Client: The target is a glutaredoxin family protein from Actinomycetota: MSELIFVTTDNCELCKKAENKIKFLKPFYQIREVDVQEDHKEFLLRVPVLIKNNKVIEEGIFSRLRVLINLFF

The starting nanobody is: QLQLVESGGGLVQPGGSLRLSCEASGFTFSTPDMGWYRQAPGKQRELVAFIDTGGNTLYADSVKGRFTISRDNAKNTVYLQMNSLRPEDTAIYYCAAIYDDGDDSDKYWGKGTPVTVSS

Here is the predicted structure of the unmutated complex.
Amino acid sequence: MSELIFVTTDNCELCKKAENKIKFLKPFYQIREVDVQEDHKEFLLRVPVLIKNNKVIEEGIFSRLRVLINLFF
Amino acid sequence: QLQLVESGGGLVQPGGSLRLSCEASGFTFSTPDMGWYRQAPGKQRELVAFIDTGGNTLYADSVKGRFTISRDNAKNTVYLQMNSLRPEDTAIYYCAAIYDDGDDSDKYWGKGTPVTVSS
């Protein structure tokens, strides 16, 4: 099962909304949540961020359509 | 309560075609994003096709050019036209509705319709 990295932080409303946008992917992908203050600190001011294979595929305000485009293209 | 019923599966020879239907019924009238998923024995679930509320579509690489998802909102029905079928397309096919306000991304799909592609 392919892995996605979801870079997030506490007390982040955009991060909660982003999680709701991508949780439909849980049957298909291993989604590993990472606290930006503990890892991936380059994204401290950009969370939430979704990463596949070291490539940012979505950040900030998530769109299901953009996520799927980036996963298949 | 929303109910999804898939139909149109069956046994078909390689190169053949099938048209799956997914009829939604129940009290909800919001227009969700829709998807088709499949699972073969011993394999992981696979997202096959996706259509958003605006009619934009996406497909898994394994089915591009062969499968077409469409929706008919007047009939509350989503279709999957499957052409040029191959033995590796053998699976149970599930229709799913995807809403932003769900508690978990647990299963909210129909009962599935089996498709077998074999000589």
């Amino acid at each position: 099962m392919s892995e996605l990295i979801f870079v997030t932080t506490d007390n982040c409303e955009l991060c909660k909304k982003a999680e709701n946008k991508i949780k439909f992917l849980k049957p298909f992908y291993q989604i590993r949540e990472v606290d930006v203050q503990e890892d991936h600190k380059e994204f401290l001011l950009r969370v939430p961020v979704l990463i596949k294979n070291n490539k940012v595929i979505e950040e900030g305000i998530f769109s299901r359509l953009r996520v799927l485009i980036n996963l298949f293209f | 309560q929303l109910q999804l019923v898939e139909s149109g599966g069956g046994l078909v020879q390689p190169g053949g075609s099938l048209r799956l239907s997914c009829e939604a019924s129940g009290f909800t009238f919001s227009t969700p994003d829709m998807g088709w998923y499949r699972q073969a024995p011993g394999k992981q679930r696979e997202l096959v096709a996706f259509i958003d509320t605006g009619g934009n579509t996406l497909y898994a690489d394994s089915v591009k050019g062969r499968f077409t998802i469409s929706r008919d909102n007047a009939k509350n029905t989503v279709y999957l036209q499957m052409n040029s079928l191959r033995p590796e397309d053998t699976a149970i096919y599930y229709c799913a509705a995807i809403y932003d306000d769900g508690d978990d991304s647990d299963k909210y799909w129909g009962k599935g319709t089996p498709v077998t592609v074999s000589s």

Consultant: Every structure and outcome here is a prediction, and none rests on a measurement.

Client: Numbering sequentially along each chain, the first mutant changes the binder's Ser105 to Ala in CDR3. The serine rests against the target's Lys23. Does binding go down?

Consultant: No, it is predicted to stay level. Alanine only grazes the target's Lys23 and Phe24, and the serine hydroxyl seems to add little here. The start remains our reference, the best design so far.

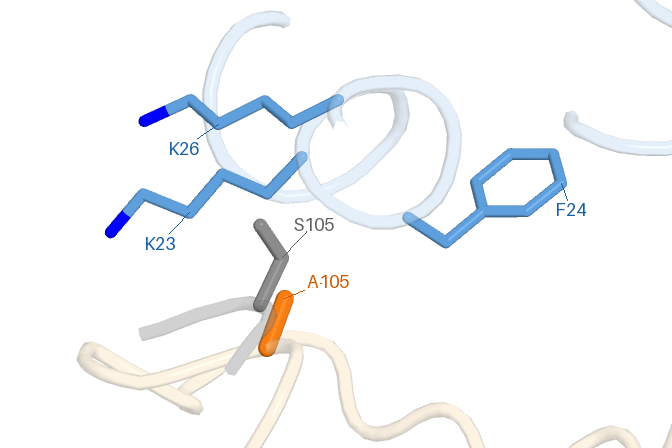
Ser105 to Ala, with the old side chain gray, the new one orange, and the target's Lys23, Phe24 and Lys26 blue. The close-ups each come from a single predicted structure, whose polar contacts are dashed; the text counts only contacts that most of the models share.

Client: Next come Phe50 to Leu in CDR2 and Asp100 to Lys in CDR3. Phe50 lies against the target's Arg64 and Leu68, while Asp100 forms salt bridges with its Lys21 and Arg64. Upgrade or downgrade?

Consultant: A predicted downgrade, with no reliable binding pose. Lysine may be repelled by those positive partners, and leucine offers less surface than the ring, but their effects cannot be separated.

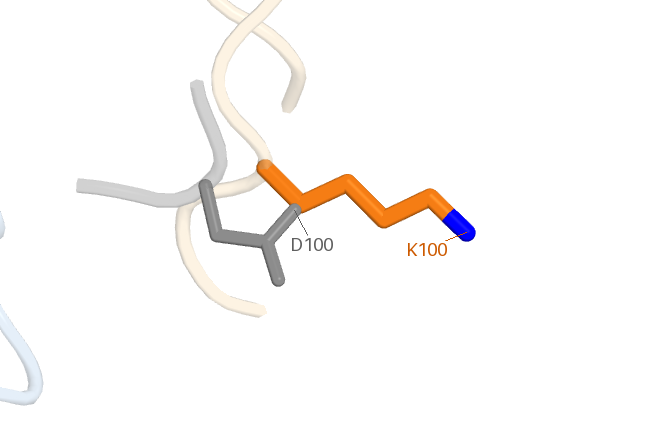
Asp100 to Lys, with the old binder overlaid on the new pose.

Client: Would Tyr59 to Ser improve on the reference? This CDR2 tyrosine has no lasting contact with the target.

Consultant: Yes, modelled binding improves, and this mutant becomes the reference. Serine merely brushes the target's Phe73, so the contacts do not explain the gain.

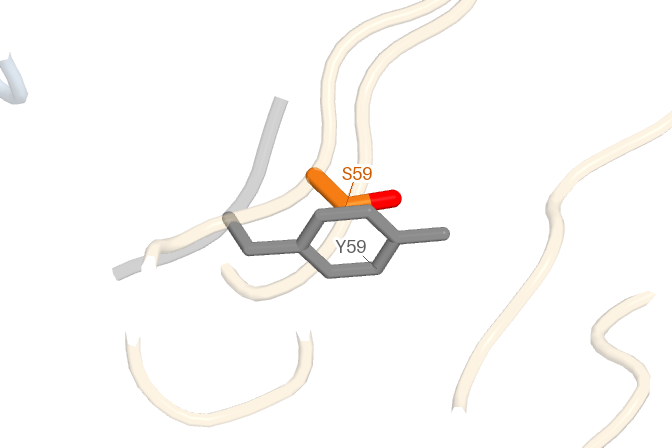
Tyr59 to Ser, with no target residue near enough to show.

Client: Leu58, also in CDR2, sits against the target's Leu65, Leu68, Ile69, Phe72 and Phe73. Does binding drop after Leu58 to Glu?

Consultant: Yes, predicted binding drops sharply. No convincing complex emerges, probably because burying a carboxylate in this hydrophobic patch strips away its water without supplying a partner charge.

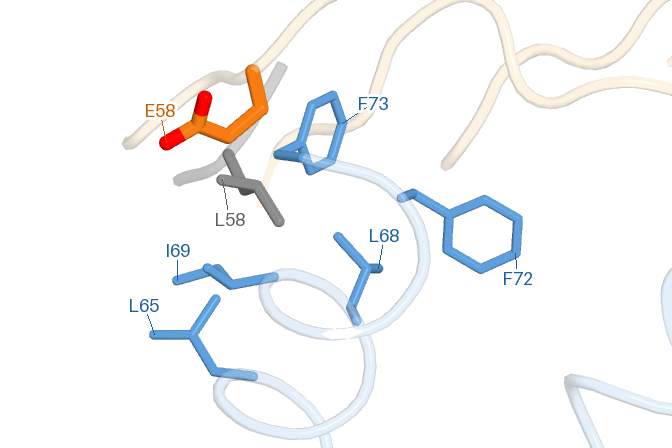
Leu58 to Glu beside the target's Leu65, Leu68, Ile69, Phe72 and Phe73.

Client: Is Asp100 to Tyr a step up or down? The aspartate pairs with the target's Lys21 and Arg64.

Consultant: A large step down in computed binding, and the pose becomes uncertain. A neutral ring cannot replace the salt bridges, which suggests that the negative charge matters, though added bulk may also hurt.

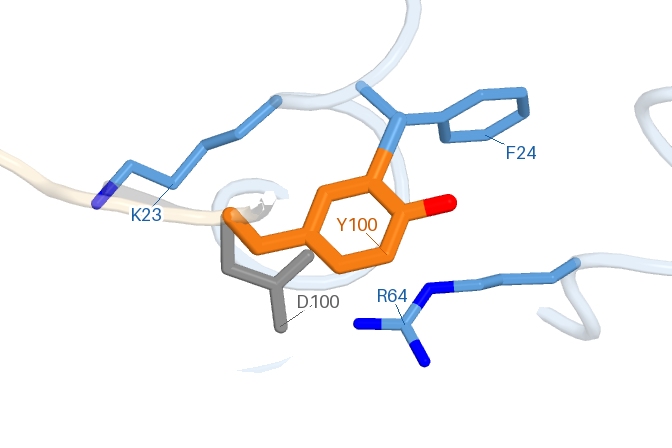
Asp100 to Tyr near the target's Lys23, Phe24 and Arg64, with the old binder overlaid on the new pose.

Client: Take Ser59 to Glu with Ile98 to Arg. Ser59 skims the target's Phe73, and Ile98 in CDR3 meets its Phe24 and Arg64. Would switching to this mutant help?

Consultant: No, a major setback is predicted, without a dependable pose. Arginine would put a positive charge beside the target's Arg64 and disturb nonpolar packing, a plausible cause, although the glutamate may contribute.

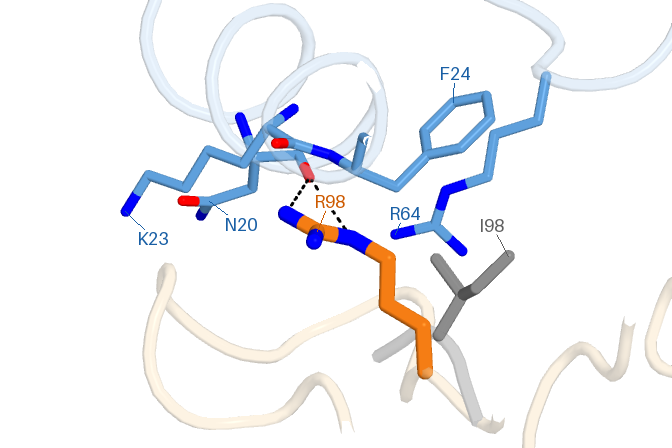
Ile98 to Arg among the target's Asn20, Lys23, Phe24 and Arg64.

Client: Now Asp33 to Tyr in CDR1, with Asp100 to Ala. Both aspartates form salt bridges with the target's Arg64, and Asp100 also reaches its Lys21. Does binding fall?

Consultant: Yes, it is expected to fall steeply, and the binder has no clear placement. Removing both acids presumably leaves those basic residues without partners, but the share due to position 33 is unknown.

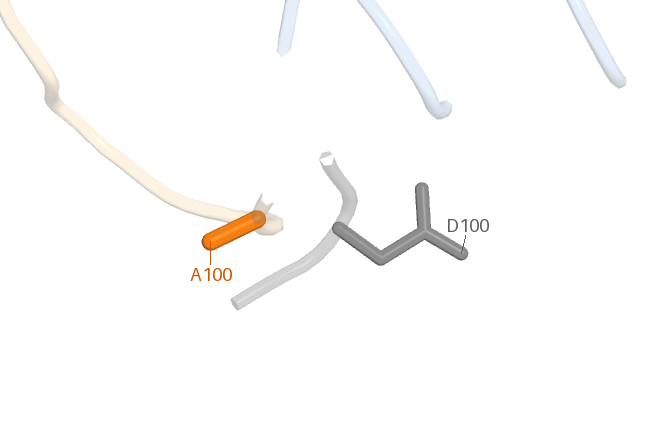
Asp100 to Ala, with the old binder superimposed on the new pose.

Client: What about Asp33 to Glu with Tyr99 to Glu in CDR3? Both old residues engage the target's Arg64, Asp33 by its salt bridge and Tyr99 by a backbone hydrogen bond. Upgrade or downgrade?

Consultant: A severe downgrade in the prediction, with no trustworthy pose. Extra negative charge is apparently not enough. The longer acid at 33 may misalign the bridge, or losing the tyrosine may reshape the loop.

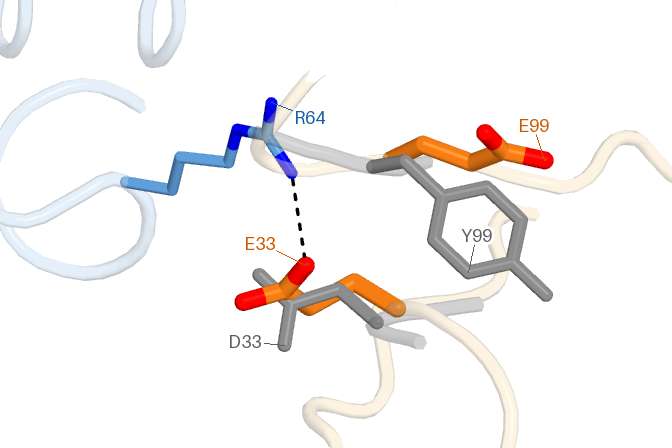
Tyr99 to Glu and Asp33 to Glu around the target's Arg64.

Client: Would Leu58 to Val give us a better binder? The leucine touches the target's Leu65, Leu68, Ile69, Phe72 and Phe73.

Consultant: Yes, a large predicted improvement, so Val58 joins Ser59 in the reference. Valine keeps all those contacts except the one with Phe73, and the binder's framework Gln44 now meets the target's Met1. A shorter hydrophobic side chain may let the whole nanobody seat more comfortably.

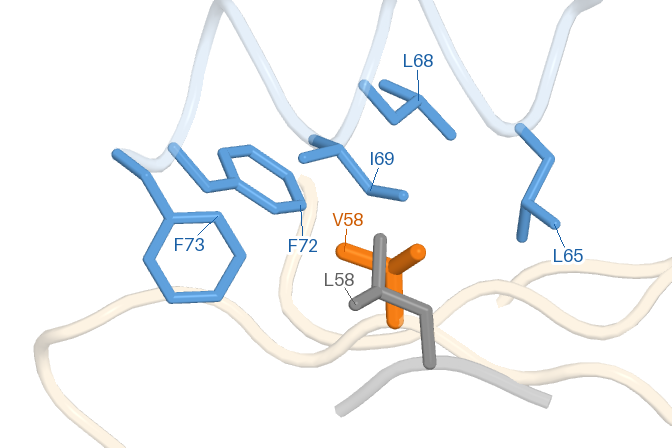
Leu58 to Val facing the target's Leu65, Leu68, Ile69, Phe72 and Phe73.

Client: The next mutant has Asp104 to Thr and Lys107 to Thr, at CDR3 positions that lack steady contact with the target. Does binding weaken?

Consultant: No, it is predicted to strengthen instead, and both changes enter the reference. Thr104 just reaches the target's Asn20, and Thr107 its Phe24. The binder's Asp103 and Ser105 gain hydrogen bonds to that asparagine, while Asp100 loses its backbone bond to it. The binder's Tyr99 and Leu47 also let go of the target's Arg64 and Leu68, respectively. The benefit may come from the loop settling differently, and neither change can be credited alone.

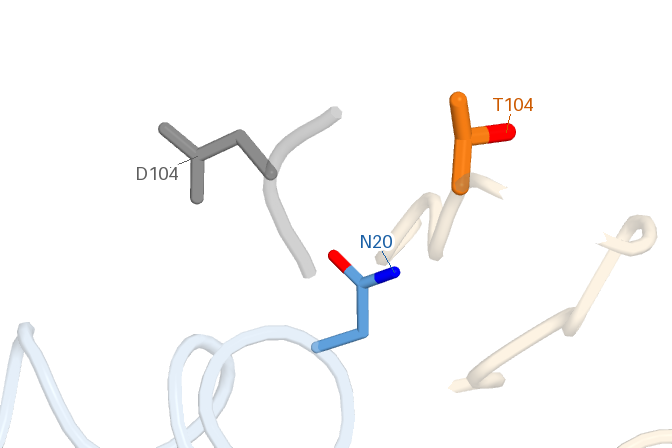
Asp104 to Thr near the target's Asn20, with the old binder overlaid on the new pose.

Client: Val58 nestles against the target's Leu65, Leu68, Ile69 and Phe72. Is Val58 to Ser a gain or a loss?

Consultant: A loss in modelled binding. Of those contacts, serine retains only the target's Phe72, and is probably too small and polar to cover the patch.

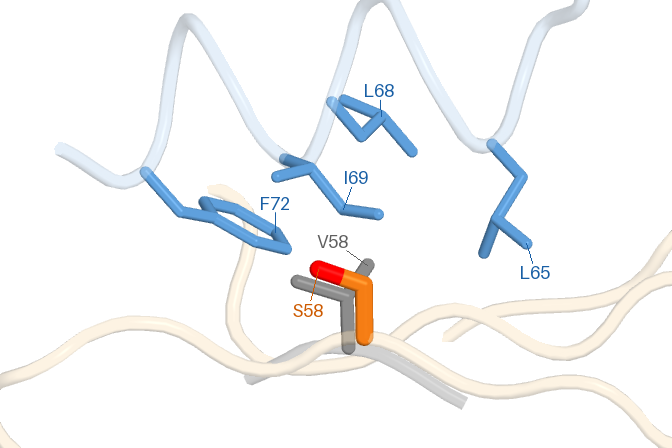
Val58 to Ser beside the target's Leu65, Leu68, Ile69 and Phe72.

Client: Consider Phe50 to Arg with Asp103 to Thr. Phe50 now covers the target's Arg64, Leu65 and Leu68, and the backbone of Asp103 bonds to its Asn20. Would this beat the reference?

Consultant: No, it is predicted to fall far behind, with no settled pose. I suspect the arginine, which would face a like charge and hydrophobic leucines, but the pair does not isolate it.

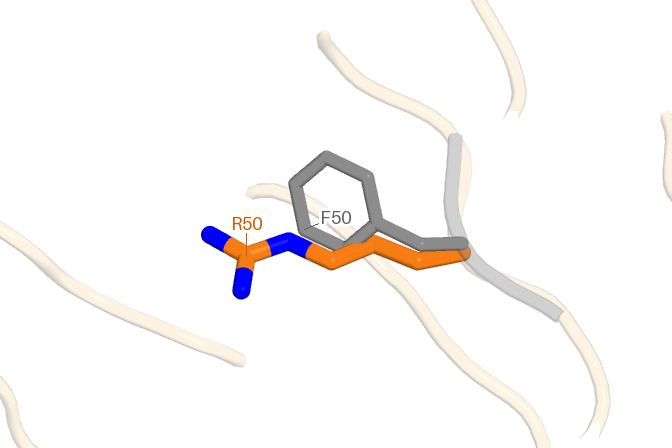
Phe50 to Arg, with the old binder superimposed on the new pose.

Client: Does binding decline with Val58 to Leu? The valine contacts the target's Leu65, Leu68, Ile69 and Phe72.

Consultant: Yes, computed binding declines greatly. Leucine misses the target's Leu65. In the binder's framework, Leu47 gains the target's Leu68 but loses its Phe28, and Trp109 parts from the target's Pro27. This agrees with the earlier comparison: the longer side chain seems to shift packing well beyond its own site.

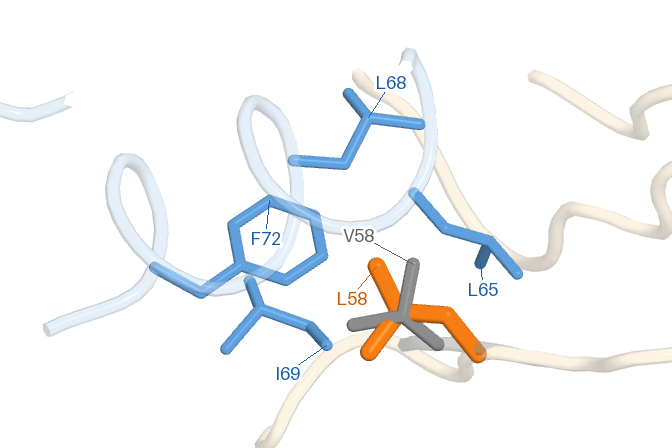
Val58 to Leu against the target's Leu65, Leu68, Ile69 and Phe72.

Client: Next are Ile98 to Trp and Asp100 to Trp. Ile98 leans on the target's Phe24 and Arg64, and Asp100 bridges its Lys21 and Arg64. Upgrade or downgrade?

Consultant: A large predicted downgrade, leaving the pose unresolved. The big rings may crowd the site, and the missing acid is a likely factor, as with every other replacement of Asp100.

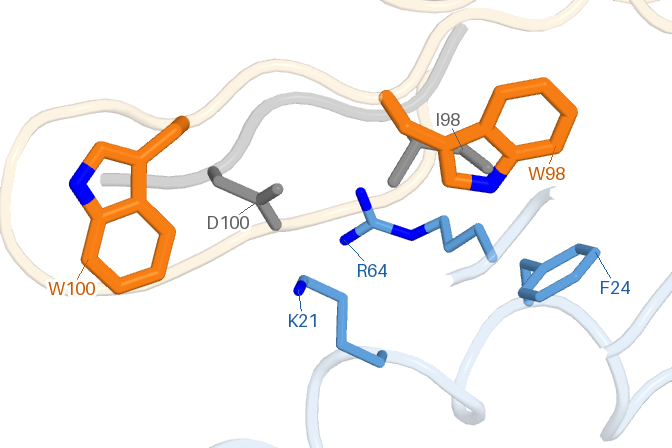
Ile98 to Trp and Asp100 to Trp with the target's Lys21, Phe24 and Arg64.

Client: Would adopting Asp103 to His improve things? The aspartate's backbone makes a hydrogen bond to the target's Asn20.

Consultant: No, it is predicted to be a lateral move, so the reference stands. Histidine keeps that bond, and the binder's Asp100 adds packing against the target's Arg64. A contact made through the backbone probably leaves some freedom in the side chain.

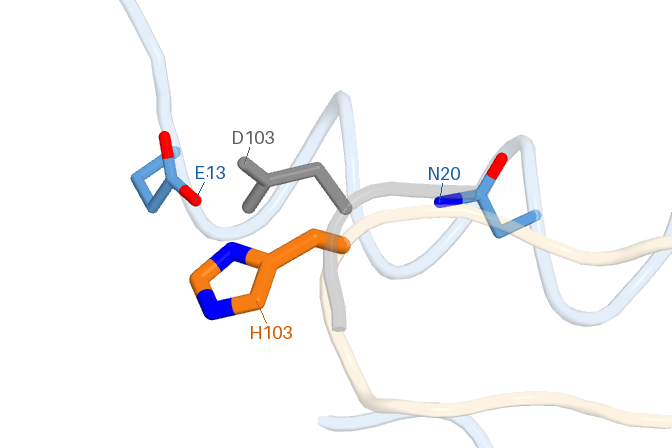
Asp103 to His near the target's Glu13 and Asn20.

Client: Ser105 now touches the target's Asn20 and hydrogen bonds to that residue's backbone. It also bonds to the target's Arg64 and, through its own backbone, to Lys23. Does binding go down after Ser105 to Trp?

Consultant: Yes, it is expected to go down. Tryptophan lies against the target's Asn20 and Lys23 without those hydrogen bonds, and the binder's Asp103 loses its bond too. Since alanine is tolerated in the starting design, bulk may matter more than the missing hydroxyl, though the loop's contacts differ there.

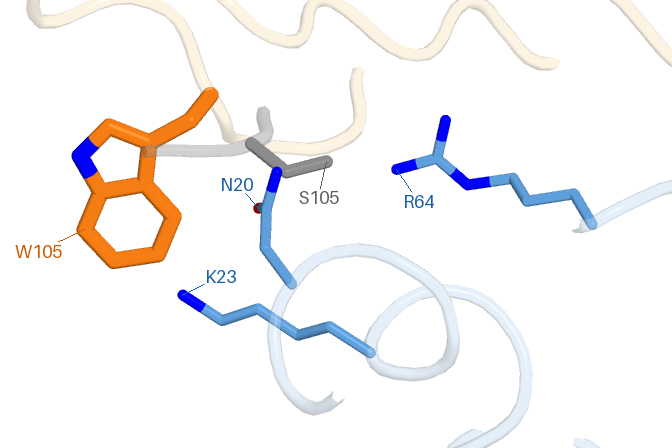
Ser105 to Trp among the target's Asn20, Lys23 and Arg64.

Client: Which design is best overall?

Consultant: The one carrying Leu58 to Val, Tyr59 to Ser, Asp104 to Thr and Lys107 to Thr. It has a confidently modelled interface and is predicted to bind far better than the start: QLQLVESGGGLVQPGGSLRLSCEASGFTFSTPDMGWYRQAPGKQRELVAFIDTGGNTVSADSVKGRFTISRDNAKNTVYLQMNSLRPEDTAIYYCAAIYDDGDTSDTYWGKGTPVTVSS

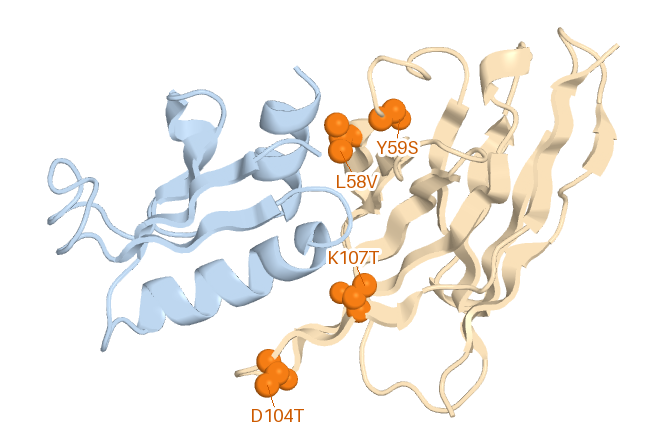
The whole final complex, with the target pale blue, the binder pale orange, and side chains that differ from the start as orange spheres.

Client: What does this target want from a binder?

Consultant: The predictions favor well-fitted hydrophobic cover for the target helix bearing Leu65, Leu68, Ile69 and Phe72, supplied mainly by the binder's Phe50 and Val58. At 58, compact valine is preferred over longer leucine, polar serine or charged glutamate. The binder's framework residues Tyr37, Arg45, Leu47 and Trp109 enclose the target's loop at Pro27 and Phe28, though no mutant tests them.

They also favor short acids at binder positions 33 and 100, facing the target's Arg64 and, for Asp100, its Lys21, with the clearest evidence at 100. Nearby in the binder, keep nonpolar Ile98 and a small residue at 105. Ser59 and the paired threonines at 104 and 107 are favored despite little direct contact, and position 103 tolerates histidine. Avoid positive charges facing the target's Arg64, and large aromatic rings at binder positions 100 and 105, and possibly 98.